Q: The target is archaeal elongation factor 1-beta: MAKAIITFKLMPESPDVDLTPIKEQAEVIAKKHGAIGAMQVKEEPIAFGLKAVLVLVMYQVEGSDFDAIAGEMGQIAGVQSSEVSKMDLALG

The starting binder is a nanobody, numbered sequentially along its chain: QLQLVESGGGLVQAGGSMRLSCAASGSISDYWMGWHRQAPGKQRELVAAIDDLGSLYDDSVKGRFTISRDNTKNTVYLQMNSLKVEDTAVYYCARLAEGEGGPPYWGQGTQVTVSS

Predicted starting complex, target first:
């Protein structure tokens, strides 16, 4: 079965937003949608104290709607935007 | 065109260890690089992947396999420990396809055979 590696990029509303609950809720959402194995959740400095939350996840391609998963993550309190920032297919 | 050459495969007893290498003819920075395997009669499957930010593993190899890379040598490694007979496969290195950017680049593969 084909697998993909998806990077979700979550932008907080301001540099003052606590990222810990965002990271925890993003991990829960990713796992709910069938994340394979352990995922990685990281902070990426952007500018002026603002940091993005990156969620690196392996999924099976079939039956997944990655833009919809990103959309659900975008509803997390304190998140300004959420998108699939990178998608890499394991099999072409 | 990027070329990938795997090495390090061979015969090993169950419980043993083996390290695979994948030499790339060009830069691997900014890409997901993956190790895939294809067992007899099965589809090729991704087992480990790495980029600049981190590494991900399929559940079947988690805790036993470690993917790593050396960007200065454009080389990706797969350290395989606690090998099982079911790990027997041809192992392929790949640069994963980015979005709709065409098919992955594949190496020719290296055989790993785990005997009981």

A: Every structure and binding effect described here is computed rather than measured.

Q: What do D30G and Y31H do together in the binder's CDR1?

A: Predicted binding is much stronger, and this variant becomes the template. Glycine keeps the backbone hydrogen bond that D30 makes to target K86. Y31 only grazes that lysine, and H31 has no lasting contact. Elsewhere, binder L96 gains packing against target L89. These small shifts hardly explain the gain, and neither mutation can be credited alone.

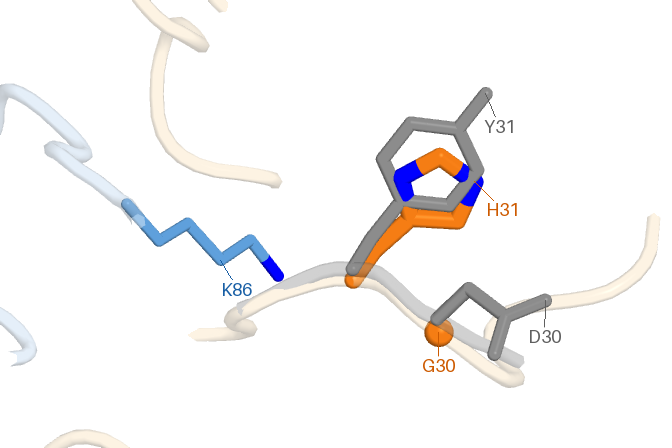
D30G and Y31H near target K86, with old side chains gray, new ones orange and target residues blue. In every panel, a dashed line is a polar contact in that particular model; the description keeps to bonds found in a majority of the models.

Q: What about G30Y with Y57M?

A: The pair is expected to hurt badly. In the template, G30 bonds to target K86, while Y57 in CDR2 brushes target I36, G37 and M58. The variant cannot be placed reliably on the target, so its contacts are unknown, and either mutation could be responsible.

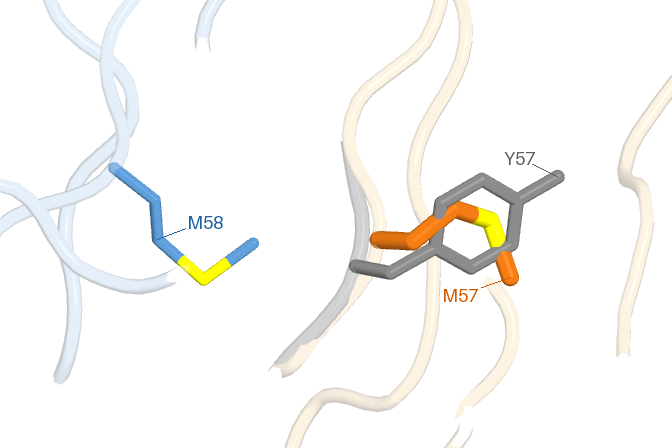
Y57M beside target M58.

Q: How does D58W fare in CDR2?

A: It is computed to be very unfavorable. D58 forms a salt bridge with target K3, which a bulky, neutral tryptophan cannot replace. Losing that charge pairing is a plausible cause, though no dependable complex emerges to check it against.

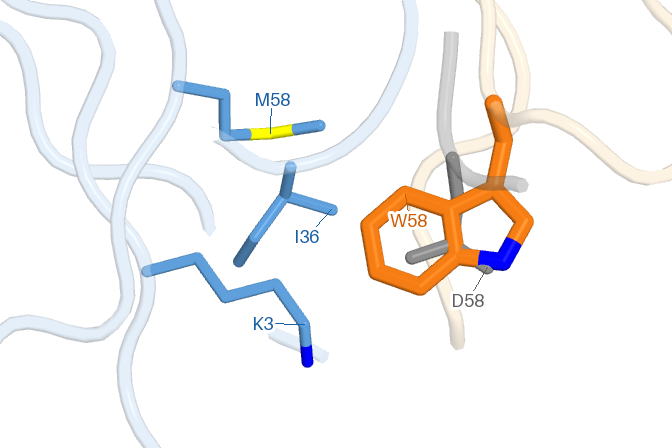
D58W with target K3, I36 and M58.

Q: And L53Y, in the same loop?

A: By the model, this variant is far less likely to bind. L53 makes a backbone hydrogen bond to target K42 and rests against target L56. The larger, more polar tyrosine may not fit there, but the variant's binding arrangement is uncertain.

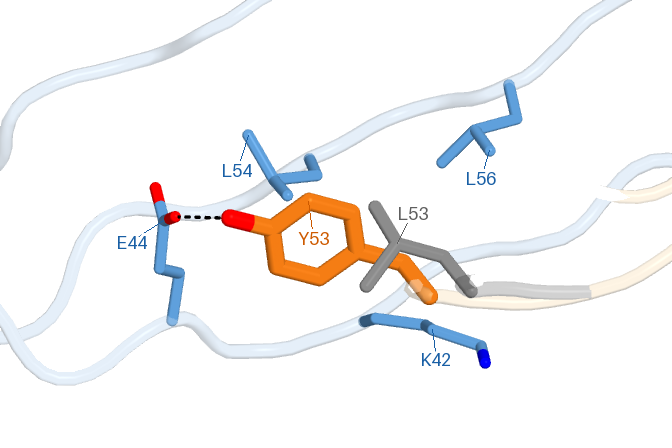
L53Y among target K42, E44, L54 and L56.

Q: What happens with W32F in CDR1?

A: Predicted binding is much weaker. Phenylalanine touches target I5, L56 and D88, just as tryptophan does. However, binder L56 loses its packing against target V57 and M58, and binder L96 loses target L89. The larger ring may help seat the neighboring parts of the interface.

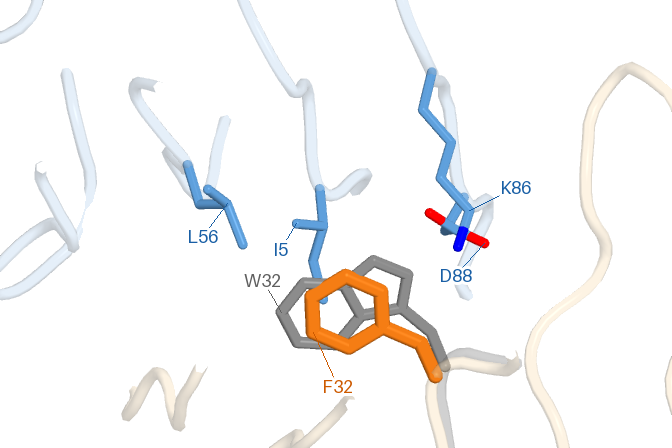
W32F with target I5, L56, K86 and D88.

Q: What does S55L do in CDR2?

A: It is expected to hurt a great deal. The backbone hydrogen bond to target Q40 is present before and after, so the contacts do not explain the drop. Leucine may simply be too greasy for a place near a polar glutamine.

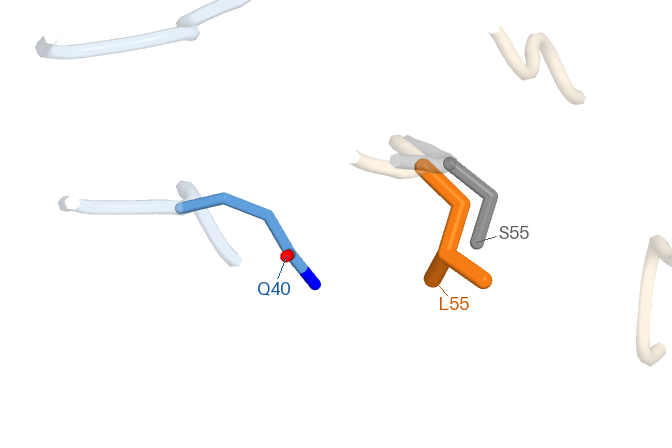
S55L beside target Q40.

Q: Back at position 32, what about W32K?

A: That is computed to be strongly unfavorable, with no trustworthy placement on the target. Tryptophan lays a broad ring against target I5, L56 and D88. Lysine could in principle pair with the aspartate, but its thin, charged chain probably covers the hydrophobic residues poorly. Together with W32F, this suggests that the full tryptophan ring matters.

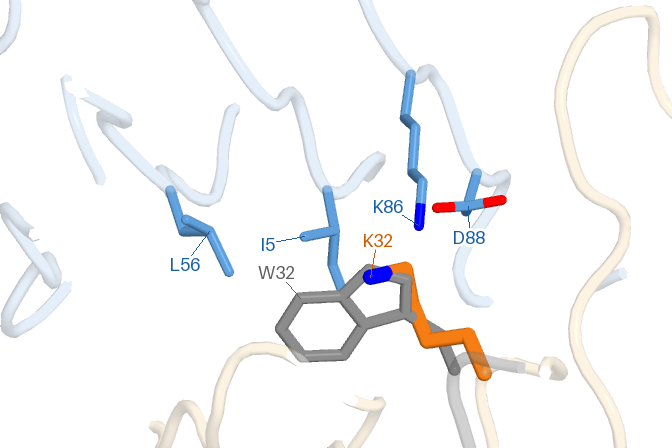
W32K with target I5, L56, K86 and D88.

Q: How about L96K in CDR3?

A: Binding becomes far less likely, by the model. L96 nestles against target I5, D88, L89 and A90, a mostly nonpolar patch. The new contacts cannot be read with confidence, but burying a charge there would probably be costly, even beside an aspartate.

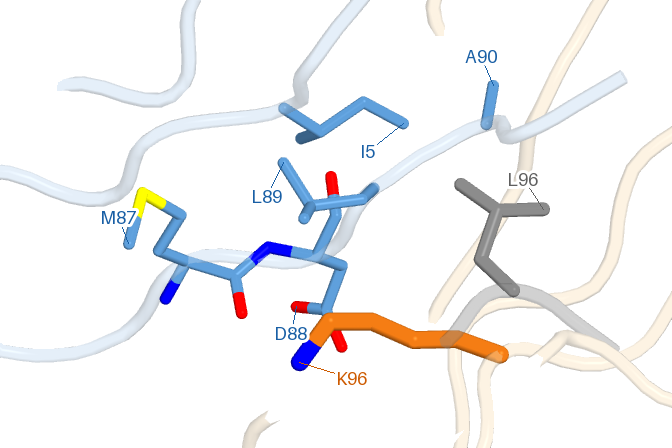
L96K laid onto the template's pose, with target I5, M87, D88, L89 and A90.

Q: What comes of combining S55A and D58R?

A: Predicted binding is far weaker, and the complex is left unresolved. In the template, S55 bonds through its backbone to target Q40, and D58 pairs with target K3. Arginine would turn the attraction to that lysine into repulsion, although this variant cannot separate the two mutations.

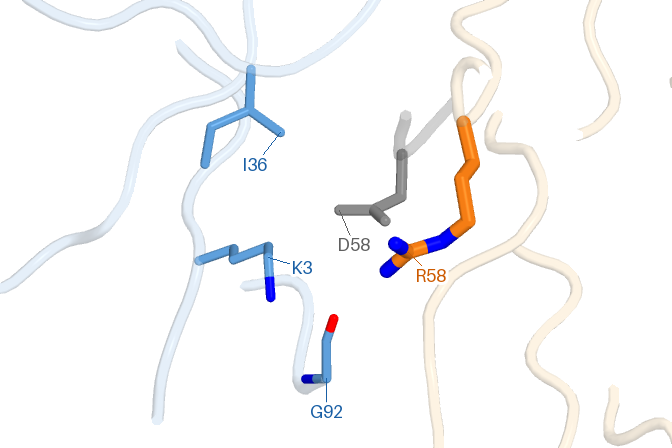
D58R with target K3, I36 and G92.

Q: And S55A alone?

A: It is expected to hurt, though less than the pair, which suggests that D58R adds harm of its own. Alanine retains the backbone bond to target Q40, leaving no lost contact to blame. Since leucine also does poorly, position 55 may prefer a polar side chain.

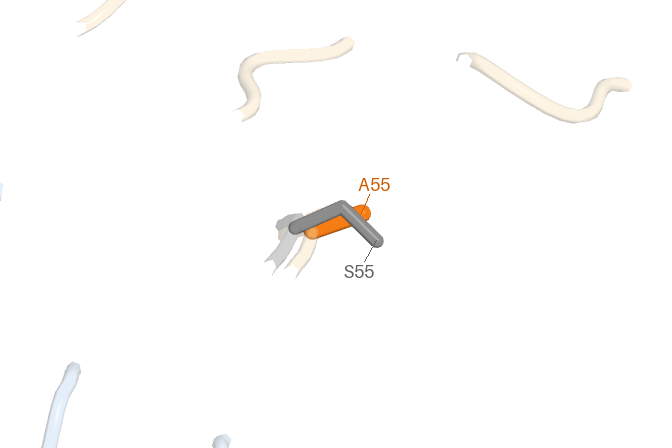
S55A, with no target residue close enough to be drawn.

Q: What is the effect of A97V in CDR3?

A: It is computed to be unfavorable. A97 makes a backbone-to-backbone hydrogen bond with target L89 and leans on target L91, whereas valine only skims target D88 and L89. Binder L96 also loses target L89. Binder L46 gains contact with target I5, and binder E98 trades an awkward approach to target D88 for packing against target K86, but these apparently do not offset the looser hold on the strand.

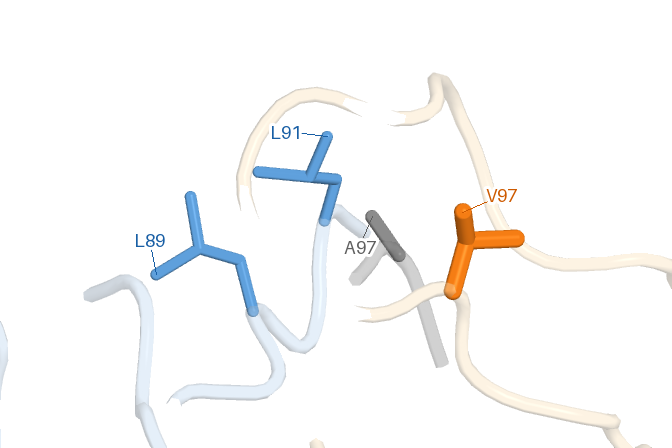
A97V near target L89 and L91.

Q: Next door, what does L96Y do?

A: It greatly weakens predicted binding. Tyrosine keeps leucine's contacts with target I5 and A90 but gives up D88 and L89. Binder L46 loses its backbone bond to target K3 and its packing against target A90, and binder D59 loses its bond to the backbone of target G37. The ring may be too large, shifting the binder across the surface.

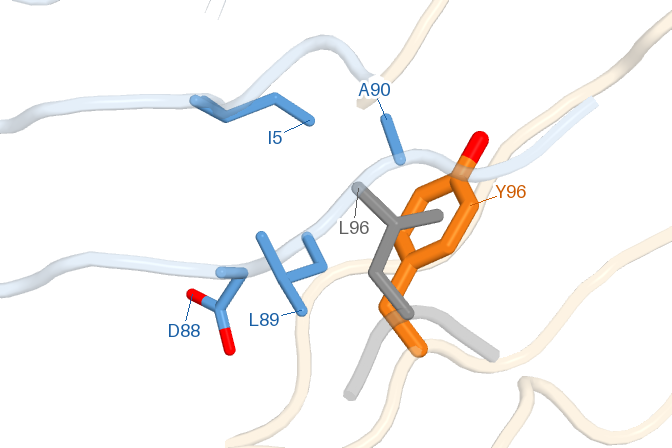
L96Y with target I5, D88, L89 and A90.

Q: What if G30Y is paired with A97M?

A: That variant is less likely to bind, by the model. Methionine preserves alanine's backbone bond to target L89 and its contact with L91. Y30, however, loses glycine's bond to target K86, while binder L96 and P104 part from target L89 and L91, respectively. Both variants containing G30Y do poorly, which casts suspicion on it, but neither isolates it.

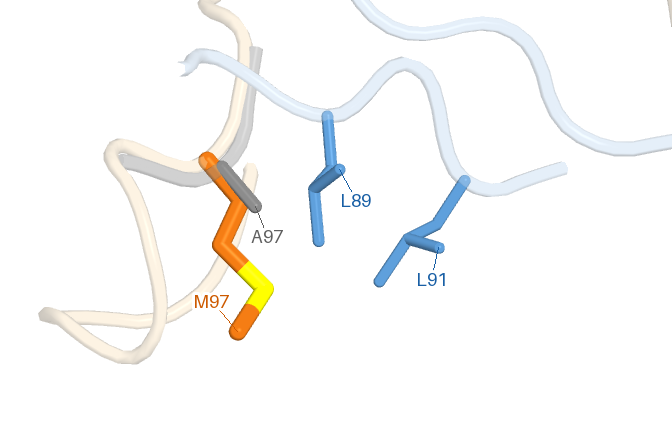
A97M near target L89 and L91.

Q: How does P104A fare in CDR3?

A: It is expected to help, and it joins D30G and Y31H in the template. Proline rests against target L91, while alanine has no persistent target contact, so the contacts do not account for the gain. Removing proline's rigid ring might let the loop settle more comfortably.

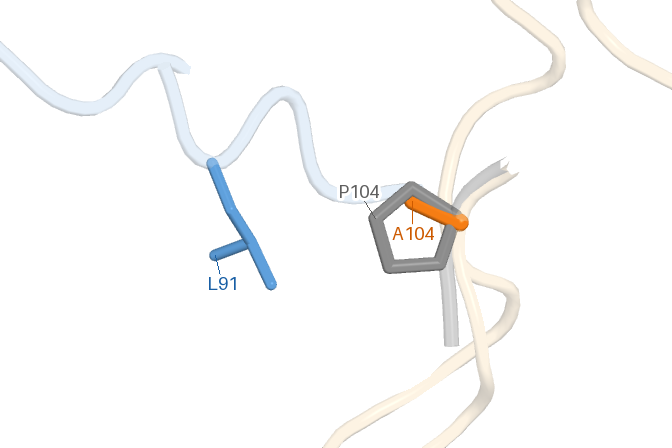
P104A near target L91.

Q: On that template, what about A97G?

A: Predicted binding is weaker. Alanine's backbone bond to target L89 disappears, and glycine makes only glancing contact with target M87, D88 and L89. A salt bridge appears between binder E45 and target K3, but seems not to compensate. Glycine's flexibility may make the backbone pairing harder to hold.

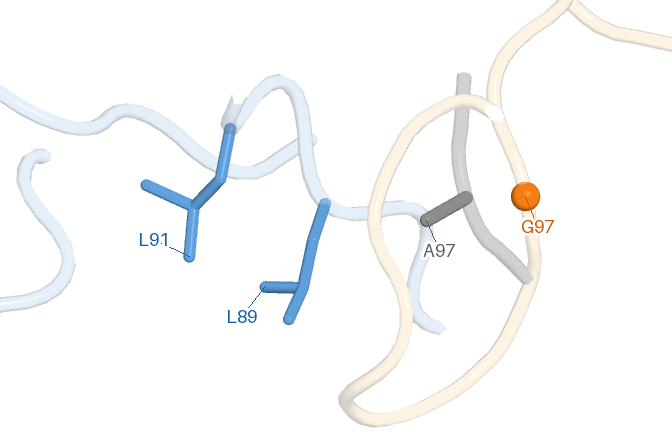
A97G near target L89 and L91.

Q: And S55N together with A97I?

A: The pair is computed to be favorable, and both enter the template. Asparagine keeps serine's backbone bond to target Q40 and adds a side-chain hydrogen bond to it, consistent with a polar preference. Isoleucine keeps alanine's backbone bond to target L89 and adds hydrophobic packing against L89 and L91.

Either mutation could supply the gain. Isoleucine branches near the backbone just as valine does, so branching alone is unlikely to explain A97V, though the two variants also differ at positions 55 and 104.

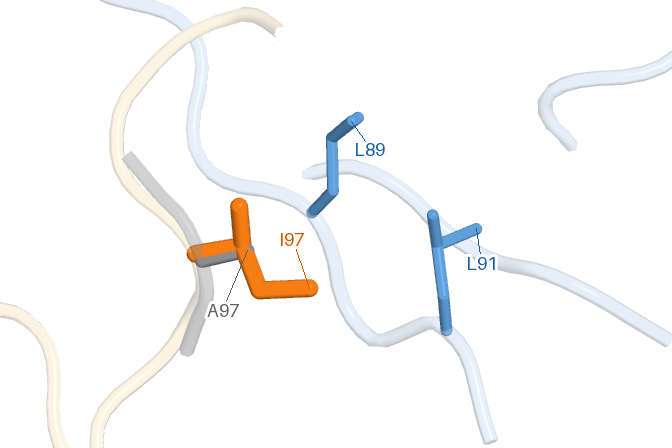
A97I near target L89 and L91.

Q: Which design comes out best overall?

A: The one carrying D30G, Y31H, S55N, A97I and P104A. Its predicted binding is much stronger than the starting design's, and its interface is modelled with confidence. Its sequence is: QLQLVESGGGLVQAGGSMRLSCAASGSISGHWMGWHRQAPGKQRELVAAIDDLGNLYDDSVKGRFTISRDNTKNTVYLQMNSLKVEDTAVYYCARLIEGEGGPAYWGQGTQVTVSS

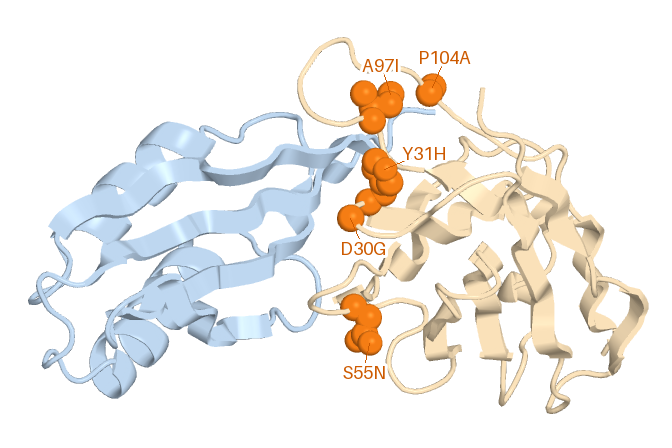
The whole final complex, with the target pale blue, the binder pale orange and side chains that differ from the start as orange spheres.

Q: What does this target want from a binder?

A: The predictions favor well-fitted hydrophobic side chains over the target's strands. Binder W32 covers target I5, L56 and D88, and binder L96 covers target I5 and D88 through A90. Binder L46 and L56 extend that surface over target M58, though no mutation tests them.

Around this core, they favor an acidic residue at binder position 58 facing target K3, a polar one such as asparagine at 55 beside target Q40, and leucine over tyrosine at 53. Backbone bonds from binder I97 and G99 to target L89 and M87 hold CDR3 in place. Isoleucine at 97 is supported only alongside N55, and G30 and H31 only as a pair, while alanine at 104 is favored on its own.

They argue against lysine at binder position 32 or 96, a smaller ring at 32, tyrosine at 96, nonpolar residues at 55, losing the negative charge at 58, and mutations at 97 that release the backbone from target L89.